# Nanobody variants against a JAB domain-containing protein

Target, a JAB domain-containing protein from Bacteroidota: MITYKNGTNNIKIFLAENLLSEVRKFCIEKDYLETGGILVGMYDPDLQSAIITKVIGPPSDSKHGRTTFVRGTKGVKKTLDILWKEGQYYIGEWHYHPKALPIASSQDIKQMKKISKSILYRCPEPVMLIVGQDNEEFIETFYVSINGSDLIEFIRA

Starting nanobody, numbered sequentially rather than by an antibody scheme: EVQLVESGGGVVQPGRSLRLSCAASGFTISDYFMHWVRQAPGKGLEWIGNIGNVGNPHYNPSLKSLVTISRDDSTNTLYLQMNSLRAEDTAIYYCARSWPNSYRRFTVGGLDSWGKGTLVTVSS

Backbone model:
């Protein structure tokens, strides 16, 4: 279990190591192209924490570029509706920066702002996992969209 | 249009029980987390608890033994059962809704629609 923290608040993000390994498998398959998908999980009110419970890969209509990723929507609503009925909820996004640091872009900020207001996702503070590389080693950073505009960085504790 | 209408309030003697109802229209309550909140005279808002689309209700620990939240999806209605009422339970009781995945869902800032409330007075 990996814990991510922001140094100025009590909120935590929990990610199991096997889920991070699943994300990295998607990244390896795309090698030099960006890829991404959906994170499933829940804010636990007693822990004031986001608990990631499932990783979903890219929909088949996604667009994979060397420096851009546009997550498709094919089958997403149906998948989220099924998960909802099982008490499993959309909590955020993940994507991959091949050969680059996992730093959120202005486009990532815009995406998360749009998601935070969407009736489809019903998640006003979505998380974003960015996987990058430093000297061929995978590294990752979490961000949380707070108040619909700002991304707050969460780093491994 | 989204509406939440609380009912079942009134004057009740200490030690008695009371059940409040919240009729929802303009949305399906099973698509949201539904909440009860109260405000005693001269006090701030106090979160009572919530219920999501599946699973058990969650409660404010200080009230857990005194209240039960339930819902009826066929009538789109949320309920609050209160037992062993005390004078300190005198308050306006509100129902509200939130998105399910918000760490703010236990604050007024995380609740996006509110009813007008129903007054409960616990008095001899």
């Amino acid at each position: 279990m990996i814990t991510y923290k922001n140094g100025t608040n009590n909120i935590k993000i929990f990610l199991a190591e096997n889920l991070l390994s699943e994300v990295r498998k998607f990244c390896i398959e795309k090698d030099y192209l960006e890829t991404g998908g959906i994170l499933v999980g829940m804010y636990d009110p007693d822990l004031q924490s986001a608990i990631i419970t499932k990783v979903i890969g890219p929909p088949s209509d996604s667009k994979h570029g060397r420096t851009t990723f546009v997550r498709g929507t094919k089958g997403v609503k149906k998948t989220l509706d099924i998960l909802w009925k099982e008490g499993q909820y959309y909590i955020g996004e993940w994507h991959y920066h091949p050969k680059a640091l996992p730093i959120a872009s202005s486009q990532d900020i815009k995406q998360m702002k749009k998601i935070s207001k969407s009736i489809l996702y019903r998640c006003p503070e979505p998380v974003m996992l960015i996987v990058g590389q430093d000297n061929e080693e995978f590294i990752e950073t979490f961000y949380v969209s707070i108040n619909g505009s700002d991304l707050i960085e969460f780093i491994r504790a | 249009e989204v509406q939440l209408v609380e009912s079942g309030g009134g004057v009740v003697q200490p030690g008695r029980s009371l059940r409040l109802s919240c009729a929802a229209s303009g949305f399906t309550i099973s698509d949201y987390f539904m909440h009860w909140v109260r405000q005693a005279p001269g006090k701030g808002l106090e979160w009572i608890g919530n219920i999501g689309n599946v699973g058990n209700p969650h409660y404010n620990p200080s009230l857990k033994s005194l209240v039960t939240i339930s819902r009826d999806d066929s009538t789109n209605t949320l309920y609050l059962q209160m037992n062993s009422l005390r004078a300190e339970d005198t308050a306006i009781y509100y129902c509200a809704r939130s998105w399910p995945n918000s760490y703010r869902r236990f604050t007024v800032g995380g609740l996006d629609s509110w009813g007008k409330g129903t007054l409960v007075t616990v008095s001899s």

All structures and effects described here came from computational prediction, and none was confirmed by experiment.

1. Ser30→Tyr in CDR1 was predicted to bind more tightly than the starting nanobody. The residue kept its backbone hydrogen bond to target Trp84, and the new ring also packed against that helix residue. Covering the tryptophan with an aromatic side chain probably outweighed the packing lost elsewhere. This candidate became the reference.

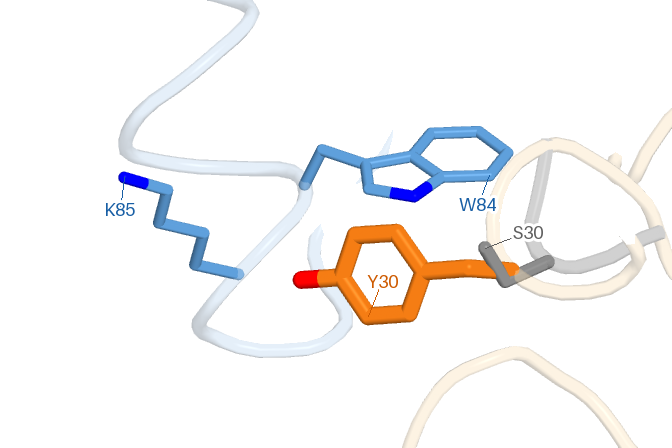
Ser30→Tyr, with the old side chain in gray, the new one in orange, and target Trp84 and Lys85 in blue. These views use one predicted model apiece and draw its polar contacts as dashes; some don't hold up in repeat predictions, and the text doesn't count them.

2. Tyr103→Val in CDR3 was predicted to be harmful. Valine retained the tyrosine's contacts with target Ile11, Tyr43 and Glu125, including the backbone hydrogen bond to Glu125, but no longer reached Ile146. The shorter side chain probably covered this largely nonpolar patch less fully, and Tyr103 stayed.

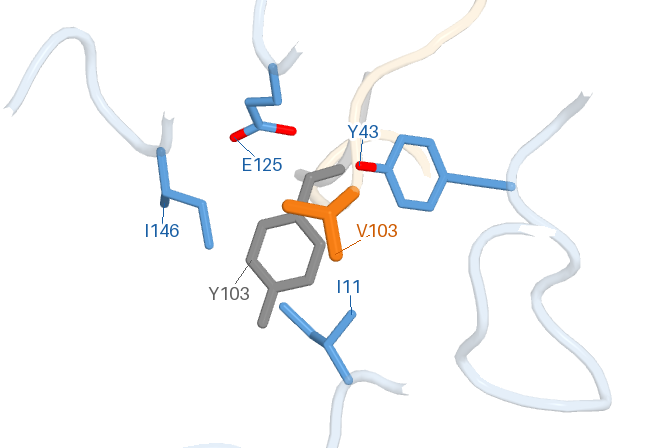
Tyr103→Val with target Ile11, Tyr43, Glu125 and Ile146.

3. With Asn53→Ser in CDR2, the nanobody was predicted to bind far more weakly. The asparagine had rested against target Trp84 and hydrogen-bonded to its backbone and to target Tyr89. Serine may be too short to bridge these partners, although the candidate could not be placed reliably enough to tell.

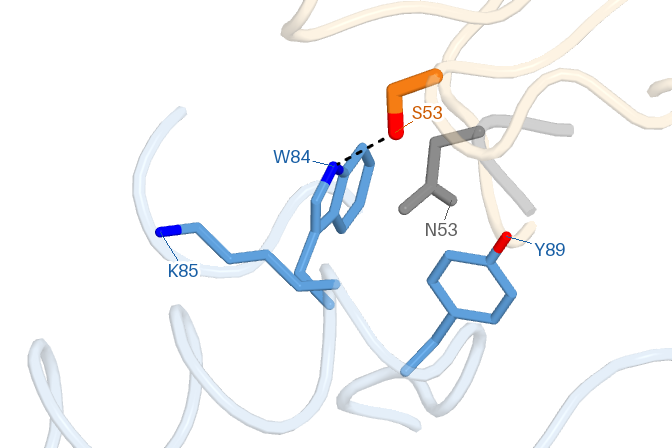
Asn53→Ser with target Trp84, Lys85 and Tyr89.

4. Phe33→Val in CDR1 was predicted to be very harmful. In the reference, the phenyl ring lay against target Met42 and Tyr89. The new complex was too uncertain to assign contacts, but a small branched side chain would plausibly fall short of that surface.

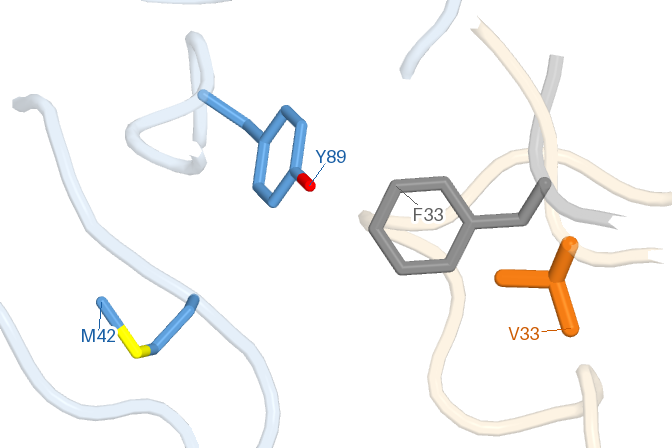
Phe33→Val with target Met42 and Tyr89.

5. Arg105→Lys in CDR3 left predicted binding about the same. Arginine had only grazed target Pro45 and Gln48, and lysine made no lasting contact. Neither flexible, positively charged side chain seemed to contribute much, and the reference was unchanged.

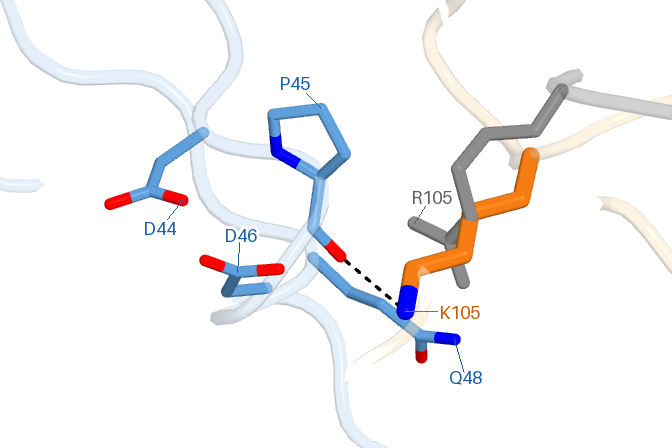
Arg105→Lys with target Asp44, Pro45, Asp46 and Gln48.

6. The Pro100→Val candidate was predicted to bind more weakly. This CDR3 proline had sat against target Trp84 and Tyr89, whereas valine met Arg122 and Pro124 instead. Binder Tyr30 also shifted its packing from target Trp84 to Lys85, and binder Trp99 lost contact with target Pro124. Proline's rigid ring may have set the loop in a shape that suited the target's aromatic patch, and it was retained.

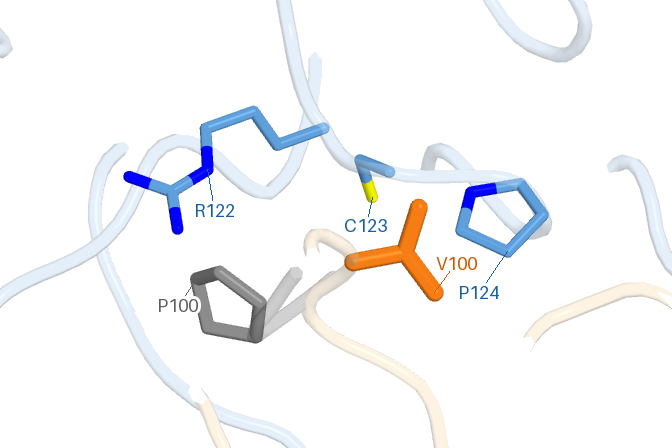
Pro100→Val with target Arg122, Cys123 and Pro124, with the old binder overlaid on the new pose.

7. Tyr30→Phe was predicted to be helpful. Phenylalanine preserved the backbone hydrogen bond and packing with target Trp84 and added packing against Lys85. Elsewhere, binder Asn53 settled against target Tyr89, and binder His58 against target Pro45. Without its hydroxyl, the ring may have fitted better along the nonpolar part of the lysine side chain. Phe30 was carried forward in the new reference.

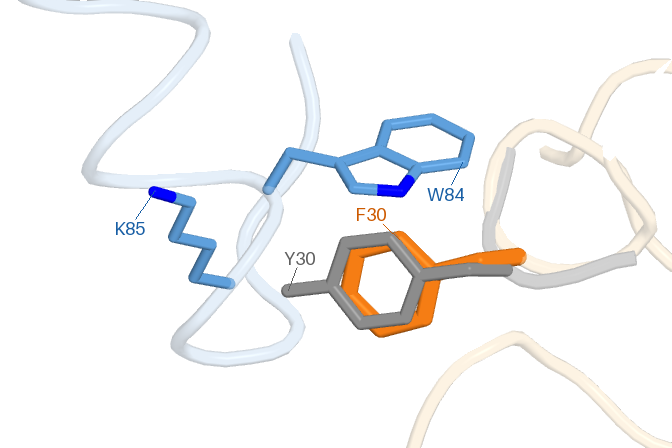
Tyr30→Phe with target Trp84 and Lys85.

8. Arg105→Tyr was predicted to be harmless but brought no clear gain. Where arginine had brushed target Met42, Tyr43 and Pro45, tyrosine packed against Tyr43. Binder Trp99 also picked up target Lys117 and Ser118, and binder Pro100 reached target Arg122. The added contacts did not explain the flat outcome, and the substitution was not kept.

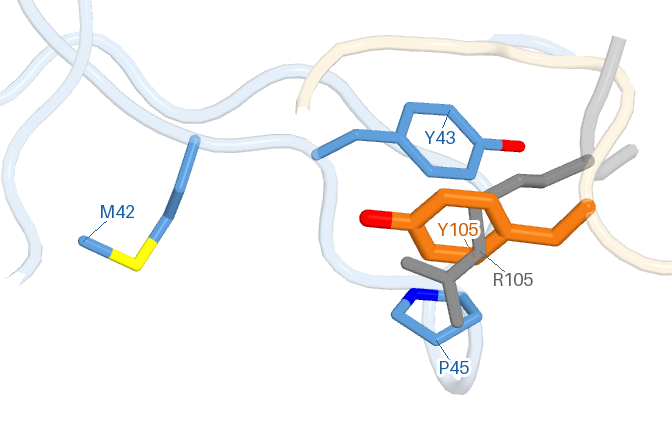
Arg105→Tyr with target Met42, Tyr43 and Pro45.

9. Arg104→Gly in CDR3 weakened predicted binding. Arginine had formed a salt bridge with Glu125 in a target loop, while glycine held no stable contact. Losing the charge pair was the likely cause, perhaps compounded by the flexibility that glycine gives a loop.

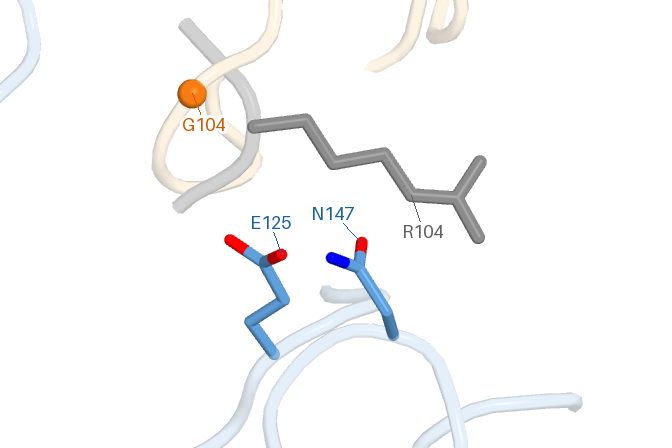
Arg104→Gly with target Glu125 and Asn147.

10. Asn53→Arg was predicted to be very harmful. No dependable binding arrangement emerged to compare with asparagine's hydrogen bonds to target Trp84 and Tyr89. Arginine can also donate hydrogen bonds, so this result, alongside serine's, suggested that the site needed a particular length and geometry as well as polarity.

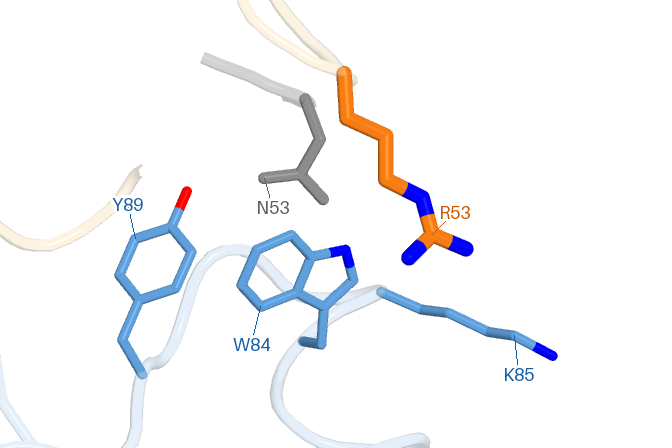
Asn53→Arg with target Trp84, Lys85 and Tyr89.

11. With Trp99→Pro in CDR3, the candidate was predicted to bind much more weakly. Tryptophan had spread across target loop residues Ile119, Arg122, Cys123 and Pro124, of which proline reached only Arg122 and Pro124. A new contact between binder Tyr32 and target Arg122 did not compensate. The broad indole surface was probably important, and proline may also have distorted the backbone.

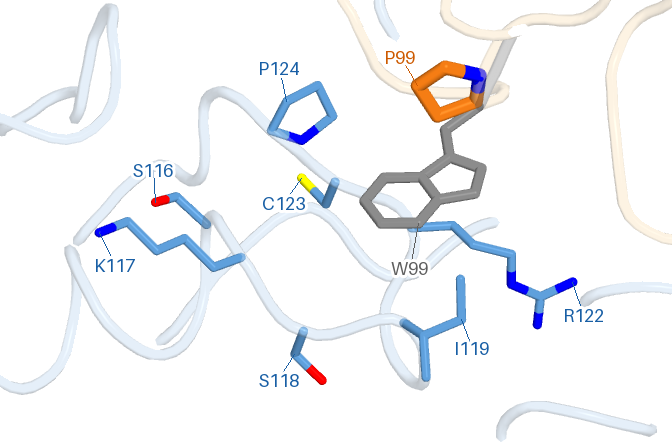
Trp99→Pro with target Ser116 to Ile119 and Arg122 to Pro124.

12. The Arg105→Pro candidate was predicted to bind more tightly. Arginine's glancing contacts with target Met42, Tyr43 and Pro45 gave way to packing of the proline ring against Pro45. Since lysine and tyrosine had made little difference here, the benefit probably came from proline's compact fit or its stiffening of CDR3, rather than simply from removing arginine. This candidate became the reference.

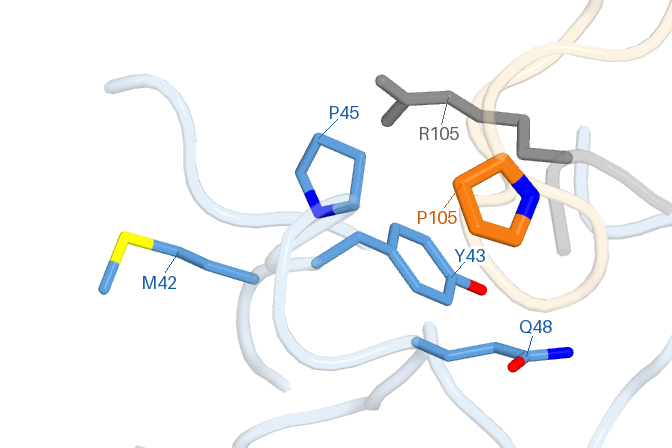
Arg105→Pro with target Met42, Tyr43, Pro45 and Gln48.

13. Asn101→Trp in CDR3 was predicted to be strongly harmful. In the reference, asparagine only skimmed target Tyr43, Pro124 and Glu125. Tryptophan packed against target Tyr43, Ala50, Cys123 and Val127 and hydrogen-bonded to the backbone of Glu125, so its own contacts did not account for the result. Binder Pro100 did lose its packing with target Tyr43, hinting that the bulky ring disturbed the seating of the loop.

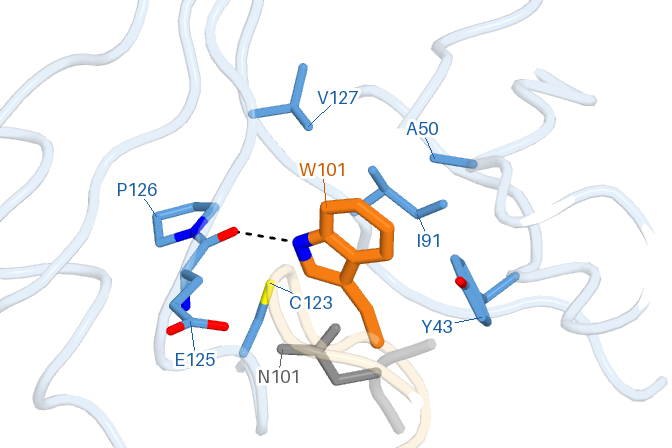
Asn101→Trp with target Tyr43, Ala50, Ile91, Cys123 and Glu125 to Val127.

14. Tyr32→Ile in CDR1 made predicted binding far weaker. Tyrosine had only light contact with target Trp84 and Ile119, and isoleucine only with Trp84. However, binder Phe30 lost its packing against target Trp84, as did binder Trp99 against target Ile119. The tyrosine may therefore have acted as a support, holding those aromatic side chains in place.

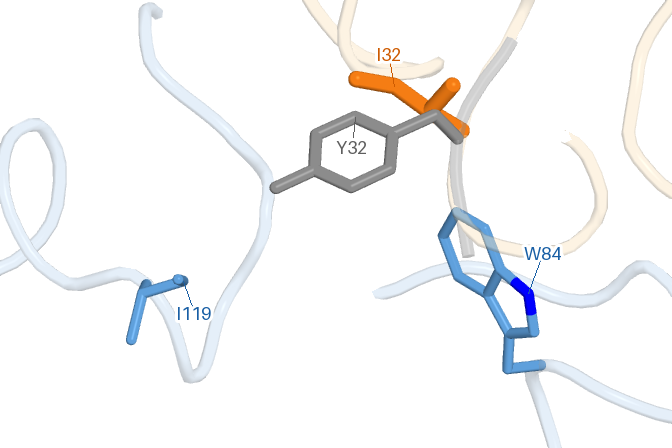
Tyr32→Ile with target Trp84 and Ile119.

15. The nanobody carrying Asn53→Ala was predicted to bind far more weakly. Alanine still lay against target Trp84 but lost the hydrogen bond to its backbone, along with the hydrogen bond and packing to Tyr89. A new salt bridge between binder Asp31 and target Arg122 did not offset this. Together with serine and arginine, alanine pointed to a specific fit for asparagine's amide.

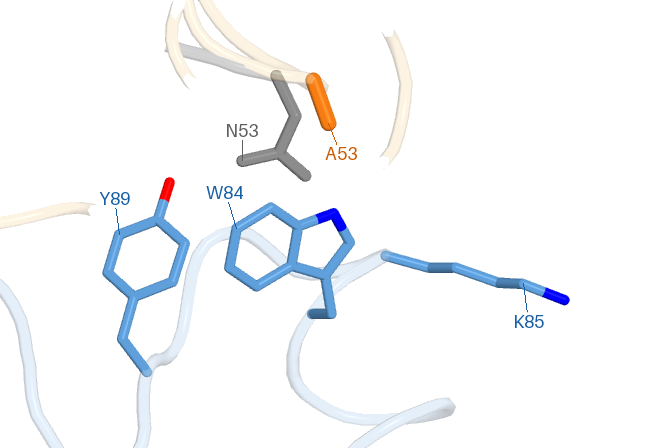
Asn53→Ala with target Trp84, Lys85 and Tyr89.

16. Trp99→Gln was predicted to be very harmful. Glutamine kept contact with target Arg122 and Pro124 but gave up Lys117, Ser118 and Ile119. Because glutamine lacks proline's backbone restrictions, reduced coverage of the target was the simplest explanation for both substitutions at this position.

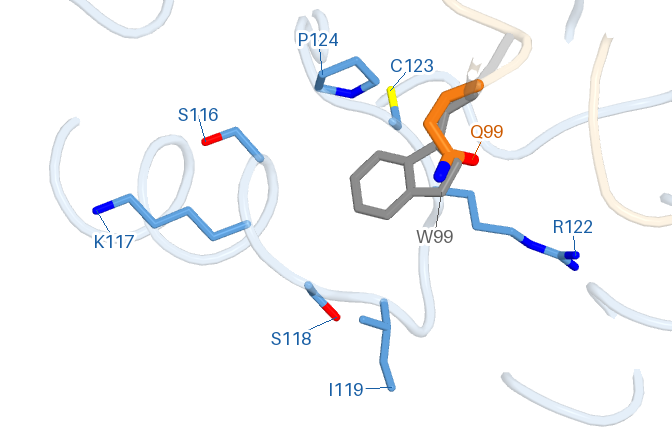
Trp99→Gln with target Ser116 to Ile119 and Arg122 to Pro124.

The best design overall was candidate 12, which carried Ser30→Phe + Arg105→Pro relative to the starting nanobody. It was predicted to bind far more tightly than the start, and its interface was modelled with confidence.

Final sequence: EVQLVESGGGVVQPGRSLRLSCAASGFTIFDYFMHWVRQAPGKGLEWIGNIGNVGNPHYNPSLKSLVTISRDDSTNTLYLQMNSLRAEDTAIYYCARSWPNSYRPFTVGGLDSWGKGTLVTVSS

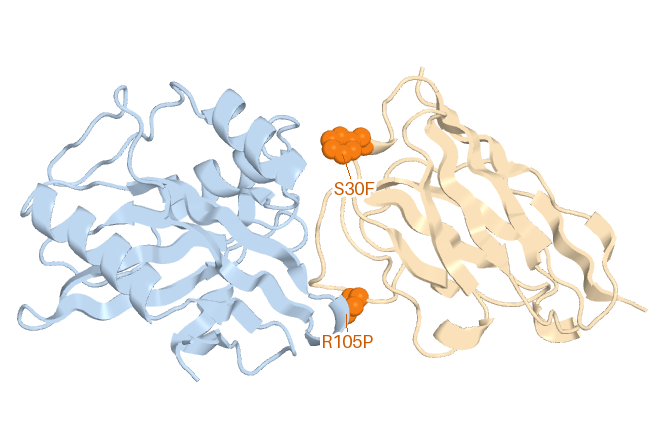
The whole final complex, with the target in pale blue, the binder in pale orange, and binder Phe30 and Pro105 as orange spheres.

Against this target, the predictions favored a binder that covered both the Trp84 and Tyr89 patch and the stretch from Lys117 to Glu125. At the first, they preferred an aromatic ring at binder position 30, with phenylalanine ahead of tyrosine, together with the ring of Phe33, the hydrogen-bonding amide of Asn53 and a rigid Pro100. At the second, they favored the broad indole of binder Trp99 and a positively charged Arg104 opposite target Glu125. Proline at binder position 105 suited target Pro45, and binder Tyr32 and Tyr103 were preferred over their aliphatic replacements despite having no firm target contact in the final model. The predictions argued against shrinking the binder's interface aromatics, replacing Asn53, removing the Arg104 salt bridge or placing a bulky ring at position 101, even when that ring added contacts.